# A nanobody against an MmcQ/YjbR family protein

The target, an MmcQ/YjbR family DNA-binding protein from Ornithobacterium rhinotracheale: MHIDQVRDLCLKLPFAEESMPFGENFLVFKIGGKMFALLFLTPGRRWINLKAEPSDVLKLKEEFATVMPAYHMNKKHWISVNFEEISPRDLADWVQQSYDLVKAKLPLKIRKNLI

The starting binder, a 126-residue nanobody: QVQLVETGGGLVQPGGSLRLSCTASGFTFEEYAMRWVRQAPGKGLEWLSGIINMNNYATYADSVKGRFTISRDNAKNTLYLQMNSLQPDDTAVYFCAAILVDDVVDMSDLGGVKYWGQGTQVTVSS

The site includes the target's hydrophobic Phe22, Phe26 and Leu38, its loop from His72 to Lys75, and its Trp78 on a strand. The nanobody meets them with three binding loops, CDR1 to CDR3. Numbering is sequential along each chain and follows no antibody scheme.

All structures and effects here are computed rather than measured, and real binding may differ. Each variant carries substitutions in the parent, the best binder so far.

## CDR2 and CDR3 at the aromatic surface

The first variant combines Ile52→Arg and Asn53→Asp in CDR2. Ile52 rests against target Phe22, while Asn53 touches target His72 and hydrogen-bonds to it through the backbone. The pair is predicted to be strongly affinity-reducing. No reliable pose emerges, perhaps because two new charges are costly to bury here.

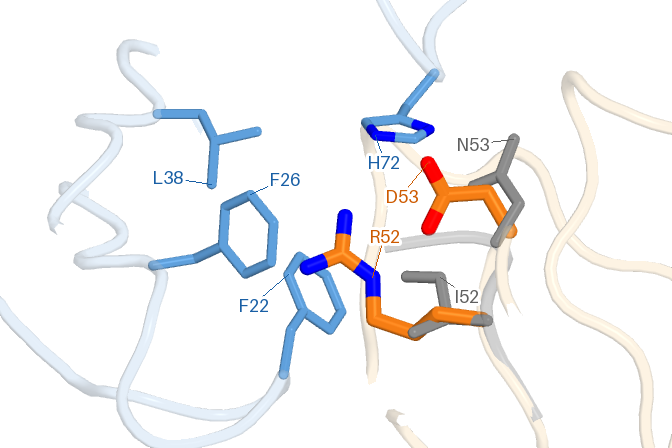
Ile52→Arg and Asn53→Asp overlaid on the parent's pose near target Phe22 and His72, with old side chains gray, new ones orange and target residues blue. Throughout, dashed lines are the polar contacts of just the one model drawn; the description keeps to bonds found in a majority of the models.

Met54→Asp comes with Asp102→Phe. Met54 contacts target Phe22, Phe26, Leu38 and His72; Asp102, in CDR3, touches and hydrogen-bonds to target Trp78. If both substitutions are made, predicted binding goes down sharply. The binder's placement becomes uncertain, plausibly because a charge faces a hydrophobic patch and a hydrogen-bond acceptor disappears.

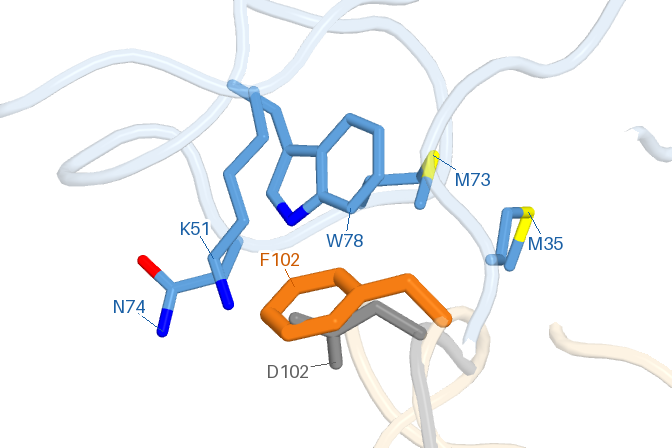
Asp102→Phe overlaid on the parent's pose near target Lys51 and Trp78.

Met54→Tyr replaces the same methionine, while Val104→Met alters a CDR3 contact with target Phe22. Under these substitutions, modelled affinity moves downward. The pose is unsettled; either larger side chain might crowd the interface.

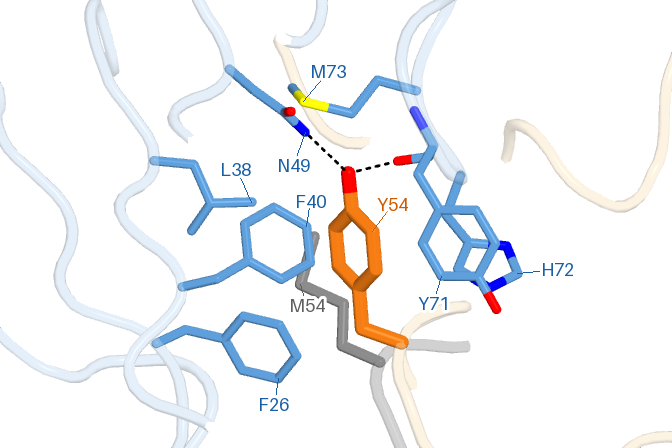
Met54→Tyr beside target Phe26, Leu38 and His72.

Asp102→Glu lengthens the acidic side chain at target Trp78 by one methylene. This form is predicted to perform better than the parent and replaces it. Glu102 keeps the same packing and hydrogen bond, so the contacts do not explain the gain, though extra reach may ease their geometry.

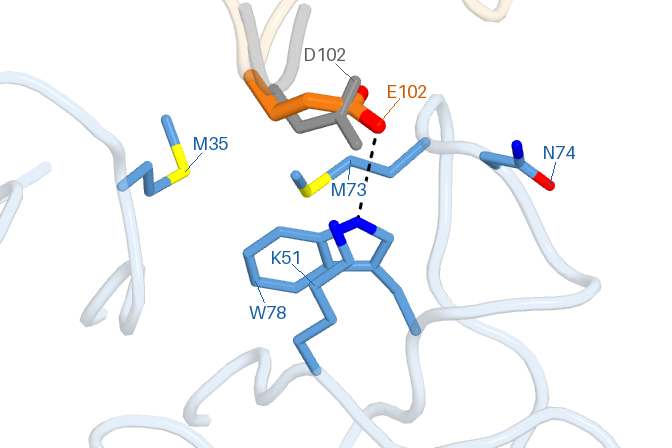
Asp102→Glu beside target Lys51 and Trp78.

Asn55→His changes a CDR2 residue lying against target Phe26. The variant is expected to perform on par with the parent, which is retained. Histidine keeps that contact and also reaches target Thr42, apparently to little benefit.

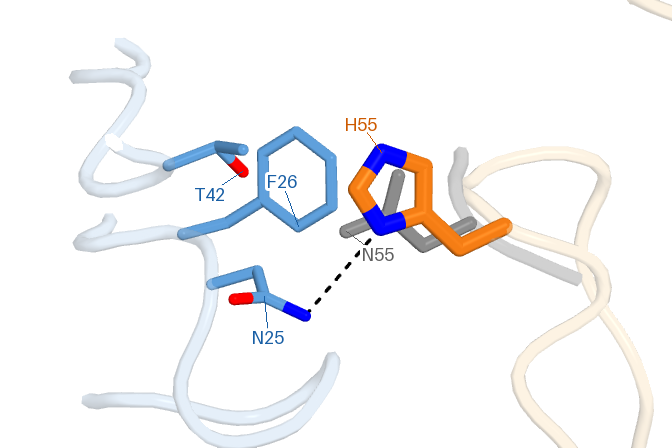
Asn55→His beside target Phe26 and Thr42.

## CDR1 and its neighboring loops

Glu30→Leu, Val104→Trp and Met107→Asp come together. In this parent, Glu30 of CDR1 only grazes target His72. Val104 and Met107 flank target Phe22, and the Val104 backbone hydrogen-bonds to target Lys30. The combination is predicted to be affinity-reducing. It yields no dependable pose; bulk or charge beside the target's phenyl ring could be responsible.

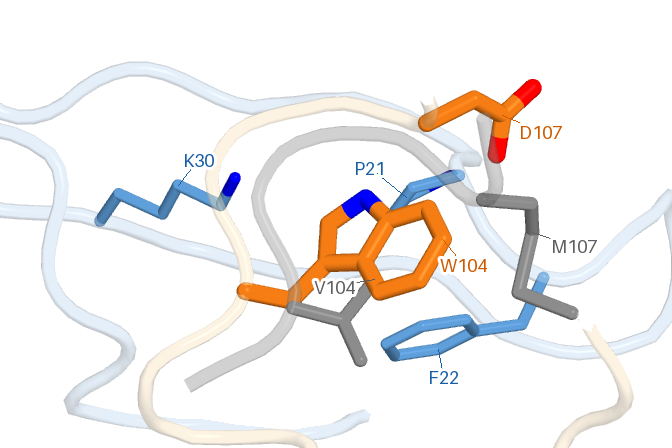
Val104→Trp and Met107→Asp beside target Pro21, Phe22 and Lys30.

Glu31→Val removes a CDR1 charge that lies against target Met73 and Asn74. If this substitution is made, predicted binding stays about level, and the parent stands. Valine touches only target Met73, suggesting that the longer reach adds little in this parent.

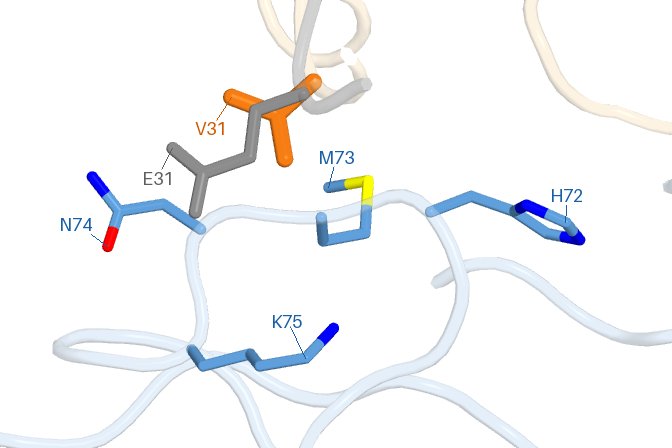
Glu31→Val beside target Met73 and Asn74.

The next variant carries Glu30→Asp, Asn53→Ser and Tyr57→Trp. Glu30 brushes target His72, Asn53 touches and hydrogen-bonds to it, and Tyr57 of CDR2 covers target Phe22 and Gly23. Under these substitutions, computed affinity moves upward, and all three are carried forward.

Asp30 and the binder's unchanged Glu31 both gain salt bridges to target Lys75. Ser53 keeps the packing without the hydrogen bond, Trp57 covers the same residues, and binder Asp103 loses its salt bridge to target Lys34. The paired acids may outweigh these losses, but no single substitution can be credited.

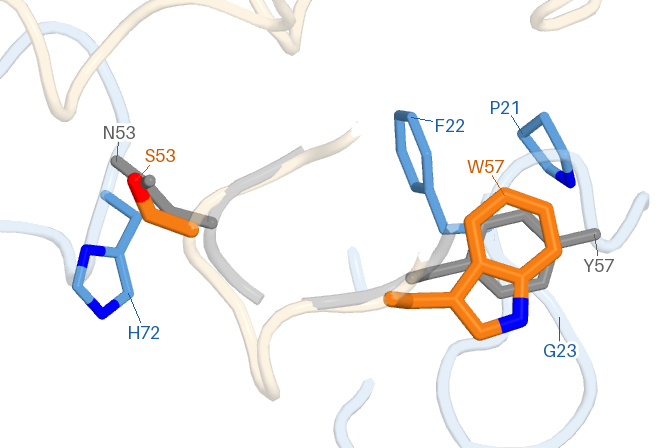
Tyr57→Trp and Asn53→Ser beside target Phe22, Gly23 and His72.

## The hydrophobic side chains of CDR2

Ile52→Leu exchanges one isomer for another against target Phe22. This form is predicted to perform far worse than the parent. It cannot be placed reliably. Since size and hydrophobicity hardly change, the position of the side-chain branch probably matters.

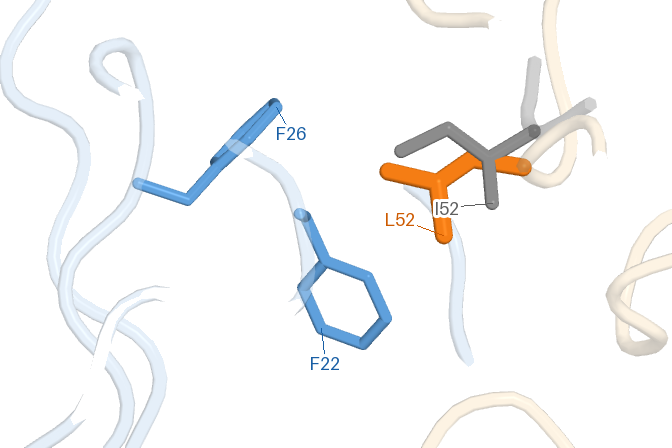
Ile52→Leu beside target Phe22 and Phe26.

Met54→Glu puts a carboxylate where methionine meets target Phe22, Phe26, Leu38 and His72. The variant is expected to perform worse than the parent. Glu54 retains only the histidine contact, while binder Glu31 loses its salt bridge and Trp57 leaves target Gly23. Similar length seems no substitute for a nonpolar surface.

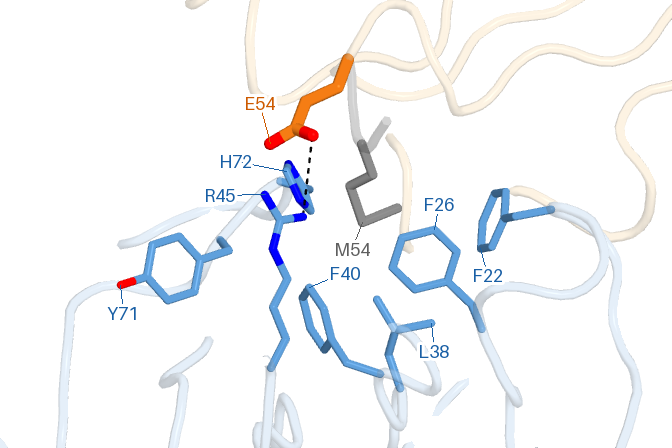
Met54→Glu beside target Phe22, Phe26, Leu38 and His72.

Ile52→Arg now appears alone, again at the contact with target Phe22. The prediction classes it as strongly affinity-reducing. No convincing pose forms, consistent with a long, charged side chain fitting poorly in a space suited to isoleucine.

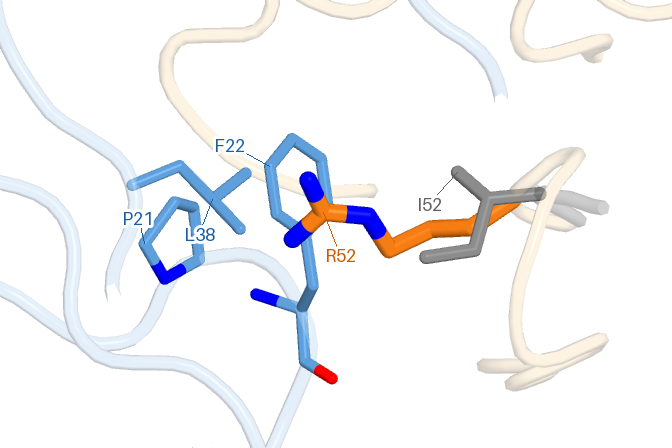
Ile52→Arg overlaid on the parent's pose near target Pro21, Phe22 and Leu38.

## CDR3 and the target's Phe22 and His72 loops

Leu100→Lys alters a CDR3 residue with no persistent target contact. If it is made, predicted binding goes down. Lysine also stays clear of the target, but contacts shift elsewhere. Binder Ile52 gains target Phe26 and His72, and Ser53 hydrogen-bonds to the latter. Meanwhile Glu31 loses its salt bridge, Met54 leaves target Phe26 and Trp57 leaves target Gly23. Leucine may therefore help position the binding loops.

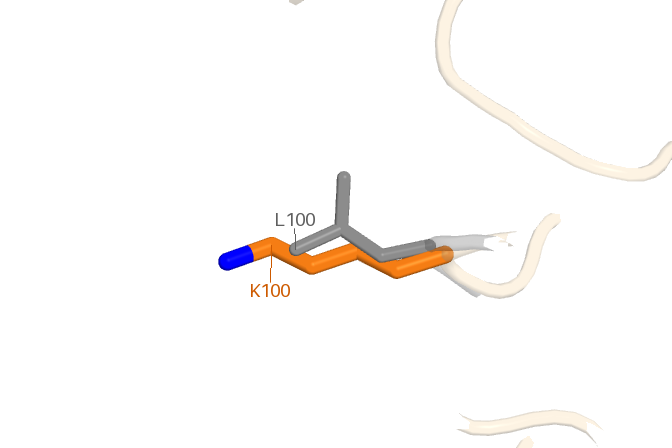
Leu100→Lys, with no target residue near enough to draw.

Trp57→Phe accompanies Asp106→Thr. Trp57 covers target Phe22 and Gly23, whereas Asp106 of CDR3 only skims target Pro21. This form is predicted to outperform the parent and succeeds it. Both positions keep their contacts, leaving the source of the gain unresolved.

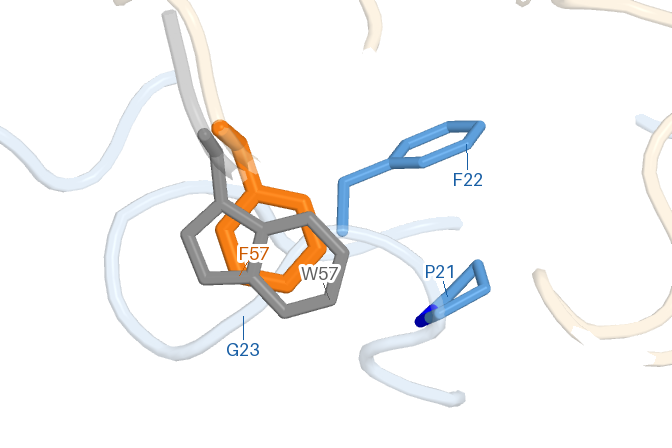
Trp57→Phe beside target Pro21, Phe22 and Gly23.

Asp30→Tyr, Glu31→Trp and Phe57→Trp are made together. Both acids form salt bridges to target Lys75. Asp30 also touches and hydrogen-bonds to target His72; Glu31 contacts target Met73, Asn74 and the Lys75 backbone; Phe57 covers target Phe22 and Gly23. The variant is expected to perform far worse than the parent.

The new rings keep the packing, Tyr30 keeps the hydrogen bond, and Trp31 bonds to the backbone of target Met73. Both salt bridges vanish, however, as does one that binder Glu102 makes to target Lys51 in the parent. Lost charge pairing is a likely cause, although added bulk may contribute.

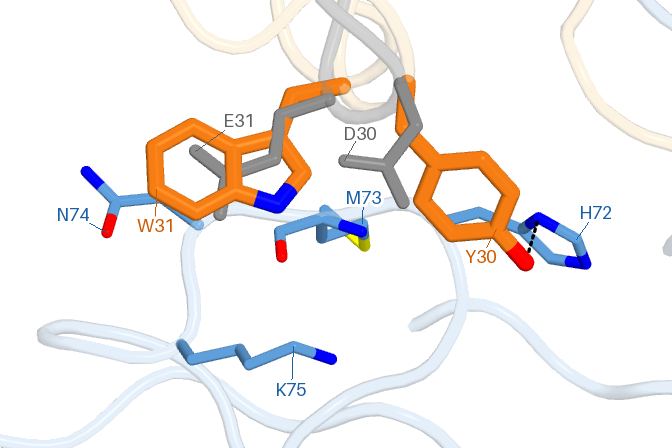
Glu31→Trp and Asp30→Tyr beside target His72, Met73, Asn74 and Lys75.

Phe57→Tyr adds a hydroxyl to the ring over target Phe22 and Gly23, restoring the starting residue. It is predicted to be affinity-enhancing and is kept. The contacts are unchanged and offer no explanation, though a polar tip may suit a partly exposed ring.

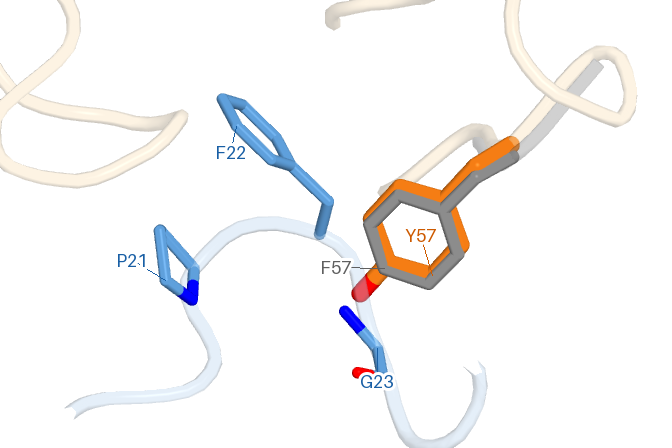
Phe57→Tyr beside target Pro21, Phe22 and Gly23.

Ile52→Phe replaces the aliphatic contact with target Phe22 by an aromatic one. If it is made, predicted binding goes down steeply. Phe52 still meets that ring, and binder Ser53 gains a hydrogen bond to target His72. Yet binder Asp30 and Val105 lose their hydrogen bonds to target His72 and Lys30, respectively, and Glu102 loses its salt bridge. The larger side chain may push the binder out of register.

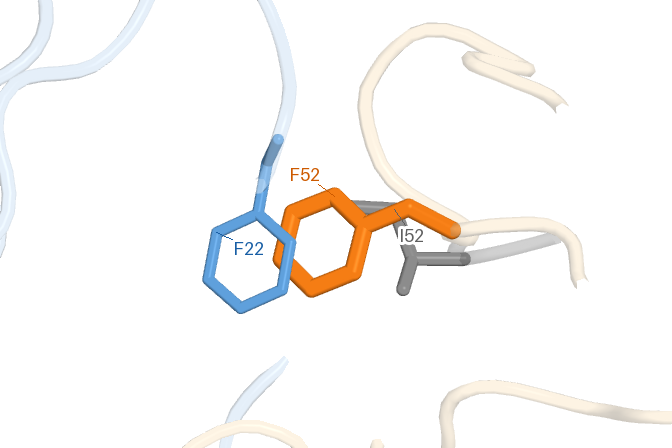
Ile52→Phe beside target Phe22.

## The whole interface

The best design overall: QVQLVETGGGLVQPGGSLRLSCTASGFTFDEYAMRWVRQAPGKGLEWLSGIISMNNYATYADSVKGRFTISRDNAKNTLYLQMNSLQPDDTAVYFCAAILVEDVVTMSDLGGVKYWGQGTQVTVSS

It differs from the start by Glu30→Asp, Asn53→Ser, Asp102→Glu and Asp106→Thr. Its predicted binding is far better, with moderate confidence in the modelled interface.

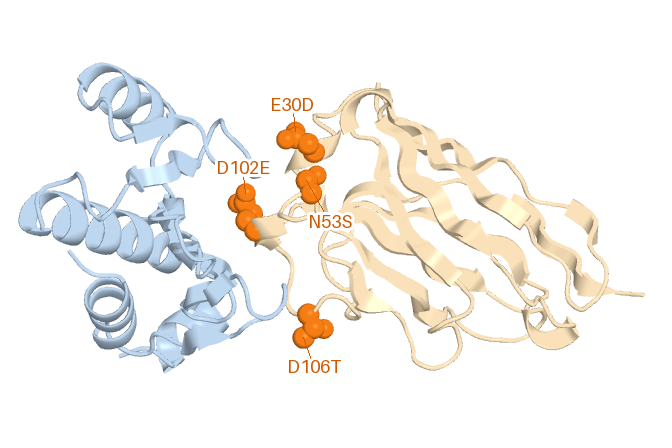
The final complex, with the target pale blue, the binder pale orange and side chains that differ from the start as orange spheres.

The predictions favor a binder that surrounds target Phe22 with Ile52, Tyr57, Val101, Val104 and Met107, and lays nonpolar Met54 against target Phe26, Leu38 and His72. Shape appears decisive at position 52, where leucine, phenylalanine and arginine all fall far short. At position 57, tyrosine is preferred to phenylalanine.

Around this core, the predictions favor acids: Asp30 and Glu31 facing target Lys75, and Glu102 reaching target Lys51 and Trp78. The backbone of binder residues 104 and 105 holds target Lys30. Histidine at 55 and valine at 31 are tolerated, the latter in a parent lacking the Glu31 salt bridge. The changes to avoid are charge at 52 or 54, wholesale replacement of the CDR1 acids with large rings, and lysine at 100, even though that position makes no lasting contact with the target.